Nanobody replacements against dodecin

An arginine on a helix of the target, dodecin, stands out in this site, with acidic side chains of the starting nanobody gathered around it. Beside the helix runs a strand whose backbone is open to hydrogen bonding. All structures and binding effects here come from computation, not measurement.

Target sequence: MSNHTYRVTEIFGTSPDGVDQAIRNGISRASRTLRNLDWFEVTQVRGQITDGEIAHWQVGLKVGFRLEDAD

Starting nanobody: QVQLQESGGGLVQAGGSLKLSCTASGLVSLLLIMGWFRQIARKKREFVASIATGDGTTNYLDSVKGRFIISRDDAKNTLYLQMNSLKPEDTAVYYCAADEVYIAGVVRDDYDYWGQGTQVTVSS

This is the structural model for those sequences.
């Protein structure tokens, strides 16, 4: 018996250190709250511009996690 | 990289009101969610209210809905908690908190940034 039910939630993360760090921040925090994180999909990348410079990155993600079966 | 400072606590009679403030400094543009938590002595810290900095989505502890209002002033980088119809059970140290990760539909308490707390005492 190997049926998997997935739930998807939206996560947003920020970082001044790049898109990959913003993603890592989001996944790291989601892992503390959501069990069985399996995959993510980047839905948006945005940057905050201040005085002509990129101040930080904002990344939106869909994150899929597997619900545990009751056996 | 972010510092939070609360103010506005004090002593108030039951049925009264207080407005708490929390000023954020540093890299405040990193913050995607801000909130208020409270702690009664010898008990676990309890979620009170949160507001997402992007779309303004709010969440409240059920026992404070309709009495407490969370809001933000973006220009002043200040978070507020208007507390109305205060009851003795609202007595606690109130903490401002903020984080650089927002998870839709999830109430969290693992925020990165915390203030030092402000005491609210409601007497009967």
């Amino acid at each position: 018996m190997s049926n998997h039910t997935y739930r998807v939630t939206e996560i947003f993360g920020t970082s001044p250190d790049g898109v990959d760090q913003a993603i890592r921040n989001g996944i790291s925090r989601a892992s503390r709250t959501l069990r069985n994180l399996d995959w993510f999909e980047v839905t948006q990348v945005r940057g905050q511009i201040t005085d002509g410079e990129i101040a930080h990155w904002q990344v939106g993600l869909k994150v899929g996690f597997r619900l545990e079966d009751a056996d | 990289q972010v510092q939070l400072q609360e103010s506005g606590g004090g002593l108030v009679q039951a049925g009264g009101s207080l407005k708490l403030s929390c000023t954020a400094s540093g890299l405040v543009s990193l913050l995607l969610i801000m909130g208020w938590f409270r702690q009664i002595a010898r008990k676990k810290r309890e979620f009170v209210a949160s507001i997402a900095t992007g779309d303004g989505t709010t969440n409240y502890l059920d026992s404070v809905k309709g009495r407490f209002i969370i809001s933000r002033d973006d220009a002043k980088n200040t978070l507020y908690l208007q507390m109305n119809s205060l009851k003795p059970e609202d007595t606690a140290v109130y903490y401002c908190a903020a984080d650089e990760v927002y998870i839709a539909g999830v109430v969290r308490d693992d925020y990165d940034y915390w203030g030092q707390g402000t005491q609210v005492t409601v007497s009967s």

Numbering is sequential along each chain and follows no antibody scheme. At the start, the nanobody's CDR3 loop pairs with the target strand from Glu10 to Thr14 and reaches over target Arg29, while CDR1 lies near target Thr14 and His56. Every replacement is in the nanobody, and each design is built from and compared with the best design so far.

Design 1. Glycine 54 to lysine in CDR2, with tyrosine 102 to tryptophan in CDR3, comes out ahead in the prediction. Gly54 had no stable contact, whereas lysine lies against target Phe12, although near the like charge of Arg46. Tryptophan keeps tyrosine's backbone hydrogen bond and packing with Phe12 and also reaches target Glu10. Fuller burial of the phenyl ring may explain the gain. Both replacements are kept.

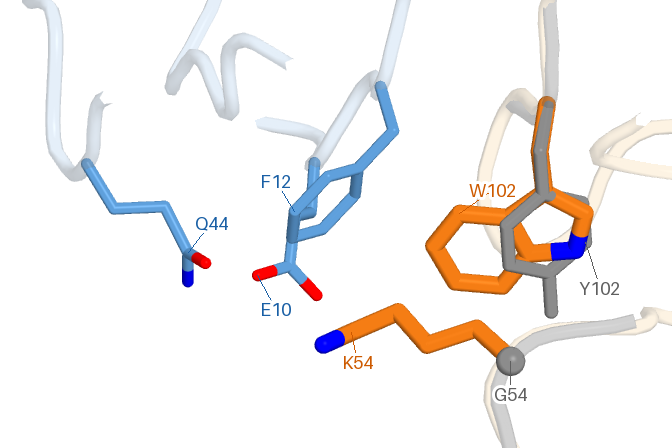
Tyrosine 102 to tryptophan and glycine 54 to lysine near target Glu10, Phe12 and Gln44, with old side chains gray, new ones orange and target residues blue. The close-ups each come from a single predicted structure, whose polar contacts are dashed; the description keeps to bonds found in a majority of the models.

Design 2. Lysine 54 to phenylalanine, with tryptophan 102 to tyrosine, is predicted to be strongly deleterious. Both old residues touched target Phe12, and now no reliable binding pose emerges. Since Tyr102 is simply the starting residue restored, suspicion falls on the rigid ring at 54.

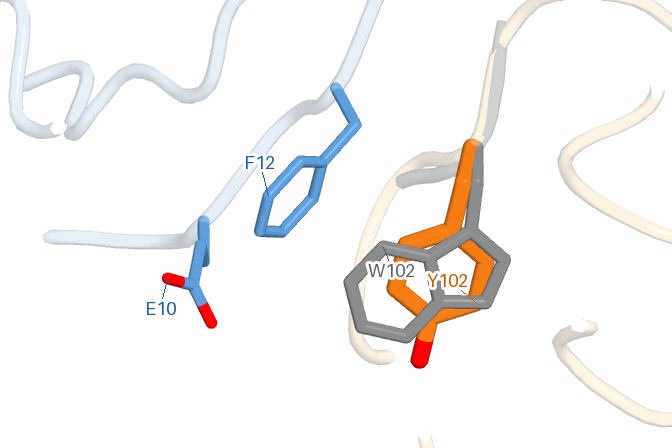
Tryptophan 102 to tyrosine, with target Glu10 and Phe12.

Design 3. Serine 29 to arginine and leucine 30 to phenylalanine, both in CDR1, come out far behind in the prediction. Serine hydrogen-bonded to target His56, and leucine nestled among target Thr14, Ser15, Pro16 and His56. The model cannot place this variant with confidence, perhaps because the larger side chains crowd that corner.

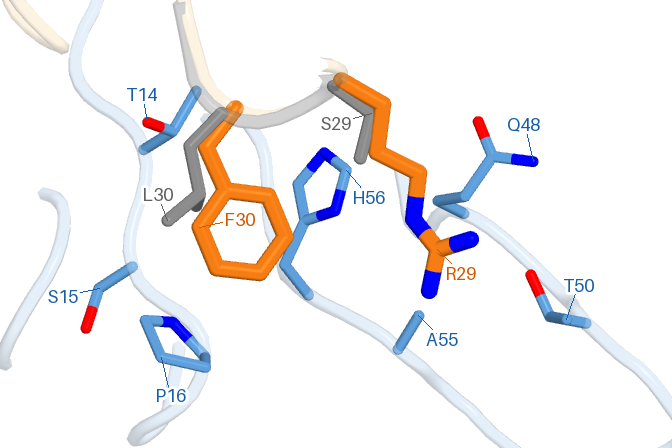
Leucine 30 to phenylalanine and serine 29 to arginine, laid onto the earlier design's pose near target Thr14, Pro16 and His56.

Design 4. Glutamate 100 to lysine, with arginine 108 to tyrosine, is predicted to be beneficial. Position 100 gives up a salt bridge to target Arg29 but keeps its backbone hydrogen bonds to Thr14. At 108, a positive charge beside that arginine becomes a ring resting against it, and nanobody Asp110 now forms a salt bridge with it too. Relief of repulsion plausibly outweighs the lost bridge. Both replacements carry forward.

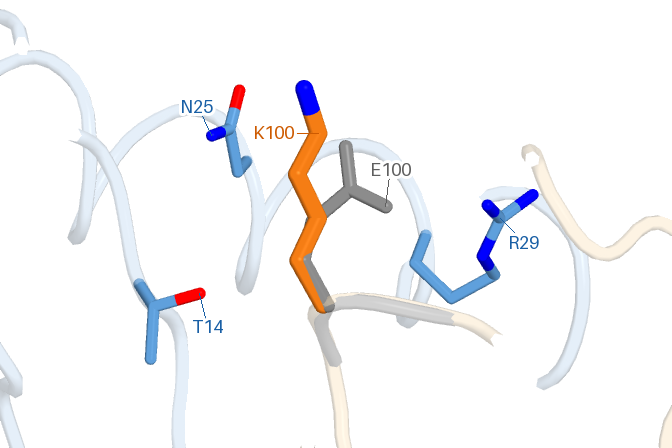
Glutamate 100 to lysine, with target Thr14, Asn25 and Arg29.

Design 5. Valine 101 to alanine and tyrosine 111 to arginine in CDR3 are together predicted to be very harmful. Valine fitted against Asn25, Gly26 and Arg29 of the target helix, and alanine reaches only Arg29. Position 111 just grazes that arginine before and after, so an underfilled space at 101 is the likelier cause.

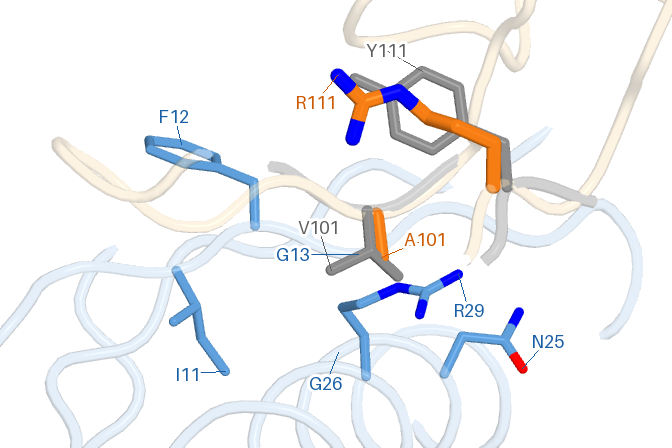
Valine 101 to alanine and tyrosine 111 to arginine, with target Asn25, Gly26 and Arg29.

Design 6. Leucine 27 to lysine in CDR1, with aspartate 110 to glycine, comes out behind in the prediction. Position 27 loses only faint contact with target Pro16 and Ala55. Glycine retains the backbone hydrogen bond to target Arg29 but forfeits the salt bridges to Arg29 and Arg32, probably the greater cost.

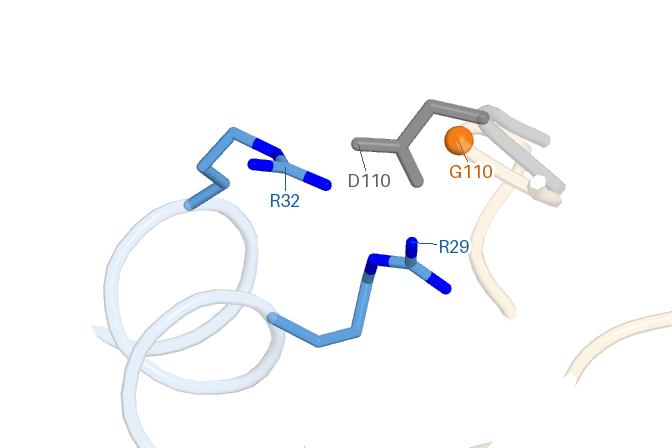
Aspartate 110 to glycine, with target Arg29 and Arg32.

Design 7. A large loss is predicted for leucine 30 to glycine with lysine 54 to tyrosine, which leaves no trustworthy pose. Glycine removes the side chain that covered target Ser15, Pro16 and His56, and tyrosine again puts a ring at 54, where lysine met target Phe12. Either could be responsible.

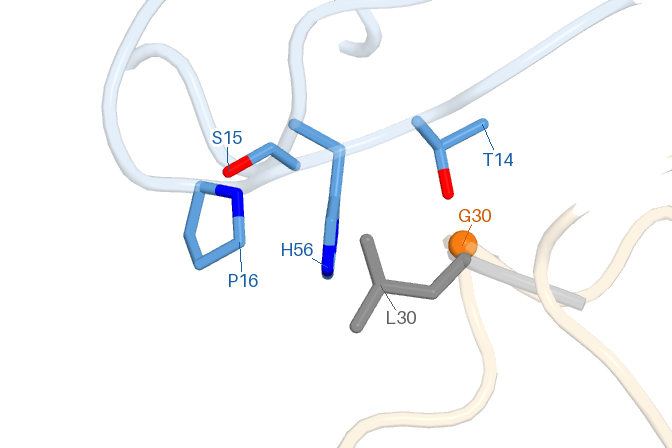
Leucine 30 to glycine, with target Thr14, Ser15, Pro16 and His56.

Design 8. Alanine 104 to serine and valine 106 to isoleucine in CDR3 are predicted to be about neutral as a pair. Serine preserves alanine's packing on target Glu10 and its hydrogen bonds to Thr9 and Glu10, which use the nanobody's backbone. Isoleucine only brushes target Thr33 and Leu34, where valine rested on Thr33. Neither is kept.

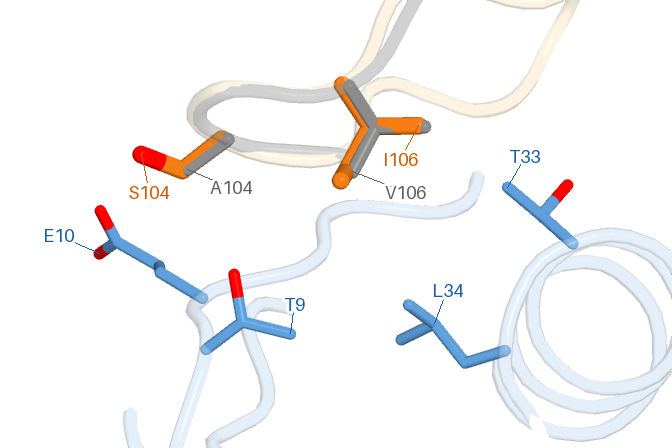
Alanine 104 to serine and valine 106 to isoleucine, with target Thr9, Glu10, Thr33 and Leu34.

Design 9. The prediction puts isoleucine 103 to valine, with valine 106 to tyrosine, behind. Isoleucine spanned Ile11 on the target strand and Arg29 and Ala30 on the helix, while the shorter valine touches only Ile11. Tyrosine adds contact with target Leu34, which apparently does not make up for the looser fit between strand and helix.

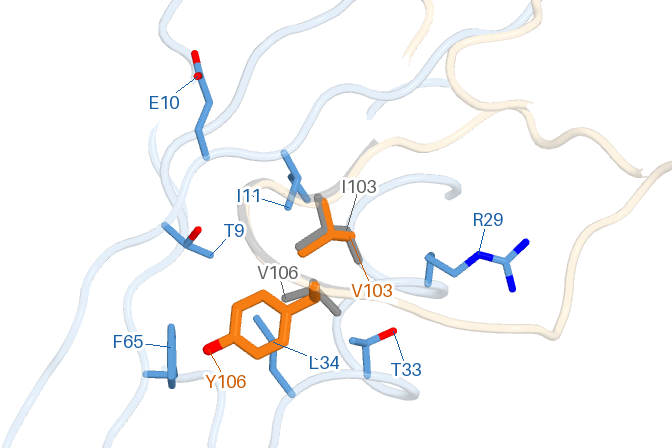
Isoleucine 103 to valine and valine 106 to tyrosine, with target Ile11, Arg29, Thr33 and Leu34.

Design 10. Leucine 27 to valine, with serine 29 to leucine, is predicted to be strongly deleterious. Position 27 stays at the fringe of the interface. Leu29 lies against target Gln48 and His56 and keeps a backbone hydrogen bond to the histidine, but loses the bond from serine's hydroxyl. That small polar group may matter more than added nonpolar surface.

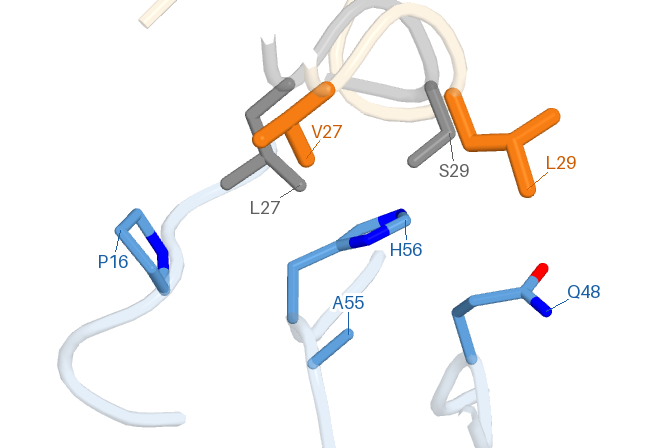
Serine 29 to leucine and leucine 27 to valine, with target Pro16, Gln48, Ala55 and His56.

Design 11. Leucine 32 to tyrosine in CDR1, with isoleucine 103 to methionine, comes out far behind, with no dependable pose in the prediction. Leucine lay across target Phe12, Gly13 and Thr14, and isoleucine sat between target Ile11 and the helix. A larger polar ring and a flexible unbranched chain could each spoil a close fit.

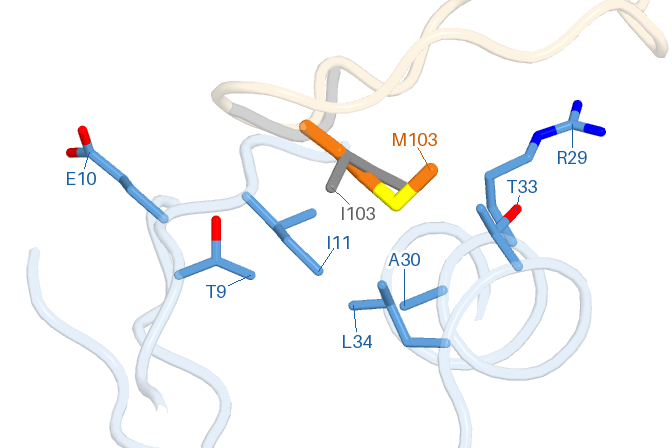
Isoleucine 103 to methionine, with target Ile11, Arg29, Ala30 and Thr33.

Design 12. Valine 101 to histidine, with aspartate 110 to glutamate, is predicted to be very harmful, and the complex no longer settles into a credible pose. Glutamate preserves the charge that paired with target Arg29 and Arg32, though with a longer reach. Histidine is the more drastic replacement and may not fit beside target Gly26.

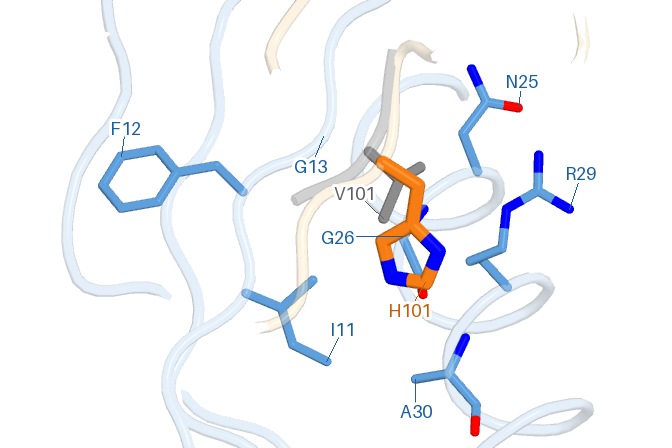
Valine 101 to histidine, laid onto the earlier design's pose near target Asn25, Gly26 and Arg29.

Design 13. With valine 101 to tyrosine and tyrosine 108 to tryptophan, the design falls far behind in the prediction. Both old residues pressed against target Arg29, and both new ones are bulkier. No pose is reliable enough to show contacts, so crowding against the helix remains an inference.

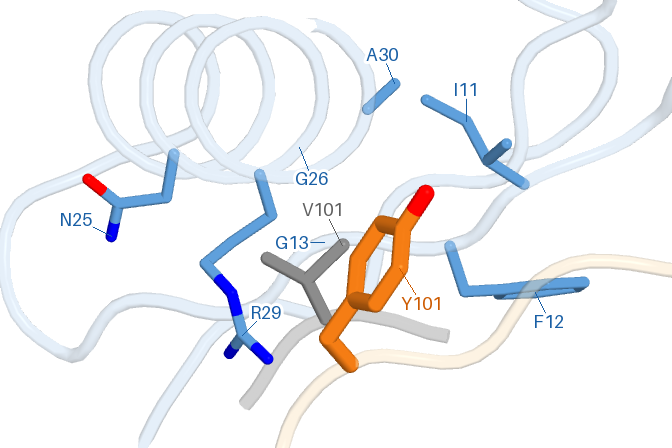
Valine 101 to tyrosine, with target Gly13, Asn25, Gly26 and Arg29.

Design 14. Leucine 30 to asparagine, with valine 101 to glycine, is predicted to be severely deleterious and yields no convincing pose. Nonpolar contact is withdrawn both near target Pro16 and at the helix. Smaller and larger residues at 101 have now fared badly, which suggests a need for valine's size, although each came with another replacement.

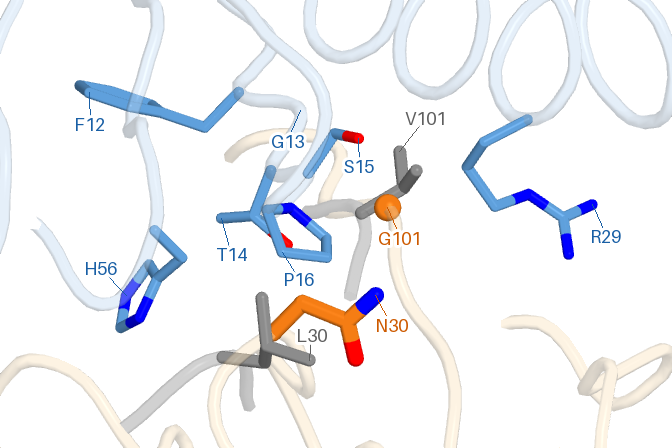
Leucine 30 to asparagine and valine 101 to glycine, with target Thr14, Pro16, Arg29 and His56.

Design 15. Alanine 104 to valine, with tyrosine 111 to lysine, is predicted to be helpful. Valine keeps the backbone hydrogen bonds to target Thr9 and Glu10 and extends its packing to Phe12. Its branched shape also suits a strand. Position 111 still only skims target Arg29. Elsewhere, nanobody Lys54 gains a hydrogen bond to target Gln58 and Ile103 reaches Thr33, while Trp102 loses contact with Glu10. The gain may be spread over these shifts, and both replacements are kept.

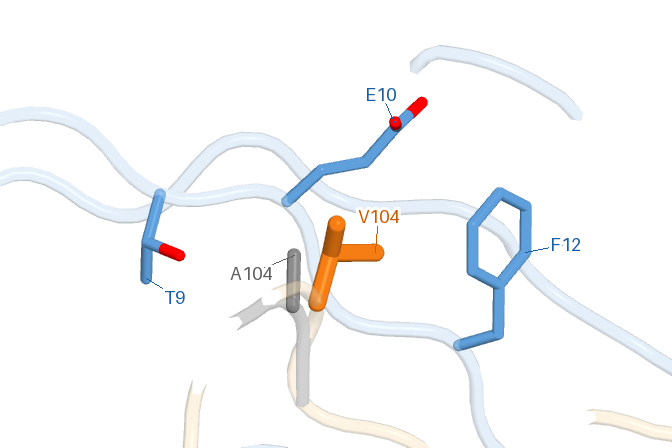
Alanine 104 to valine, with target Thr9, Glu10 and Phe12.

Design 16. Isoleucine 103 to lysine and tyrosine 108 to aspartate come out far behind in the prediction. Lysine holds on to target Ile11 but loses Arg29, Ala30 and Thr33, bringing a charge into a largely nonpolar space. Aspartate gives up the ring's packing on target Arg29 and Thr33 and forms no salt bridge in return. Opposite charge alone seems insufficient here.

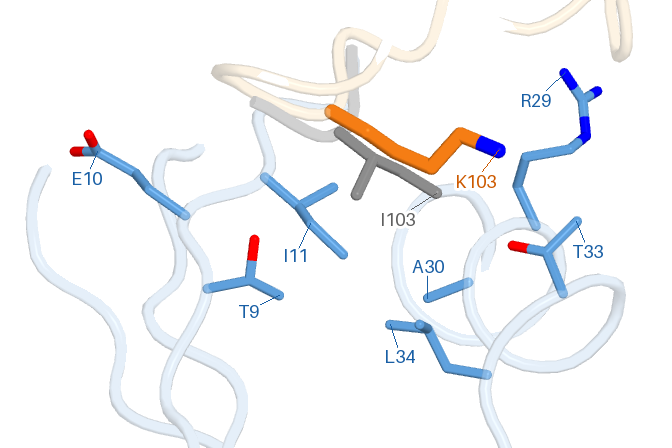
Isoleucine 103 to lysine, with target Ile11, Arg29, Ala30 and Thr33.

Design 17. Serine 29 to leucine, with valine 104 to serine, is predicted to be very harmful. Leucine again trades the hydrogen bond to target His56 for packing, and Ser104 keeps its backbone bonds but loses target Phe12. Design 8 tolerated Ser104 in place of alanine, whereas both designs with Leu29 fall steeply, which points toward position 29.

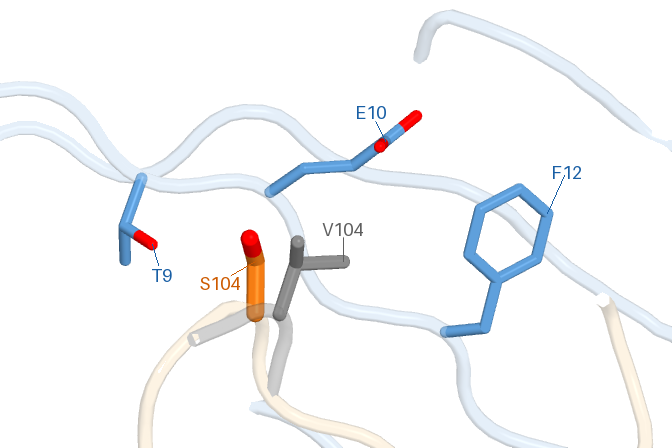
Valine 104 to serine, with target Thr9, Glu10 and Phe12.

Design 18. Leucine 30 to isoleucine, with lysine 111 to threonine, comes out behind in the prediction. Isoleucine keeps the backbone bond to target Thr14 and contact with His56 but misses Ser15 and Pro16, so branching position may matter. Position 111 remains peripheral, although neighboring Asp110 loses its salt bridge to target Arg29 and Asp112 gains one to Arg32.

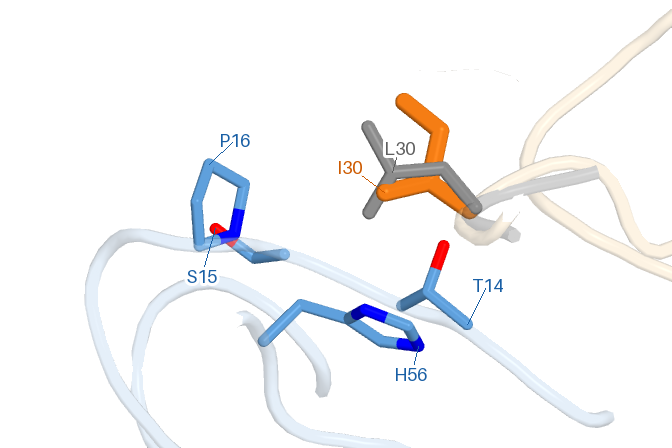
Leucine 30 to isoleucine, with target Thr14, Ser15, Pro16 and His56.

Design 19. Lysine 100 to asparagine, with aspartate 110 to isoleucine, is predicted to be deleterious. Asparagine retains the backbone bonds to target Thr14 and adds a side-chain hydrogen bond there. Isoleucine hardly reaches target Arg29 and cannot form salt bridges with it or Arg32, which likely outweighs the new bond.

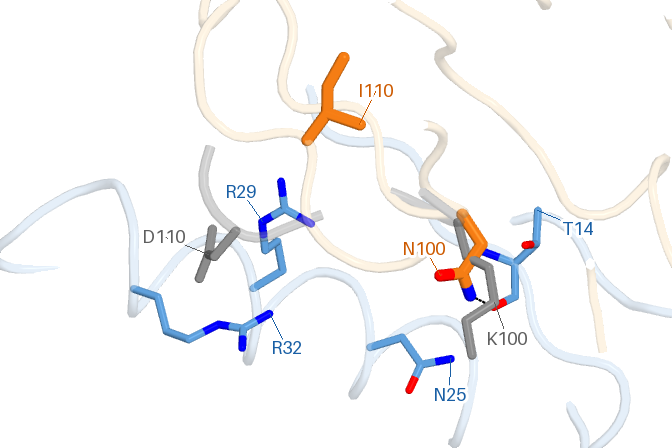
Lysine 100 to asparagine and aspartate 110 to isoleucine, with target Thr14, Asn25, Arg29 and Arg32.

The best design overall is design 15, carrying Lys54, Lys100, Trp102, Val104, Tyr108 and Lys111. It comes out far ahead of the start in the prediction, with moderate confidence in the modelled interface.

Final nanobody: QVQLQESGGGLVQAGGSLKLSCTASGLVSLLLIMGWFRQIARKKREFVASIATKDGTTNYLDSVKGRFIISRDDAKNTLYLQMNSLKPEDTAVYYCAADKVWIVGVVYDDKDYWGQGTQVTVSS

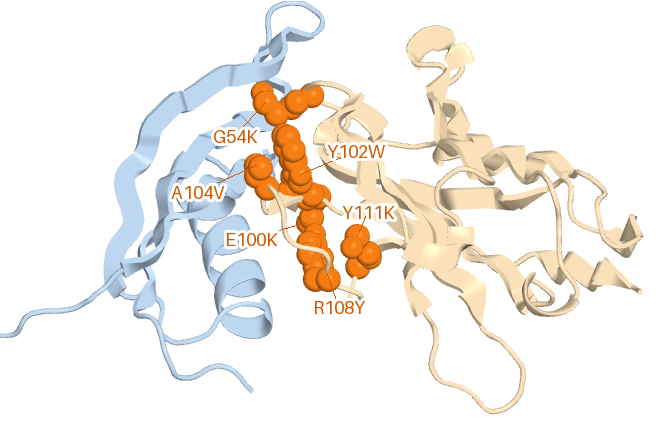
The final complex, with the target pale blue, the nanobody pale orange and side chains that differ from the start as orange spheres.

Because replacements came in pairs, preferences at single positions are inferences. The predictions favor a CDR3 whose backbone at 100, 102 and 104 pairs with the target strand, with Val101 and Ile103 fitted closely against the helix. They favor covering target Phe12 with nanobody Leu32, Trp102, Val104 and the flexible chain of Lys54. Target Arg29 and Arg32 are best met by Asp110, supported by Asp99 and Asp112, with tyrosine at 108 lying against Arg29. In CDR1, the preference is for small, polar Ser29 at target His56 and for Leu30 beside Ser15 and Pro16.

The predictions argue against rings at 54, larger residues at 29, resizing 101, shortening or charging 103, and removing the acid at 110. Even close substitutes for Leu30 and Ile103 appear in designs that fall behind, so this target seems to want side chains of the right shape as well as the right chemistry.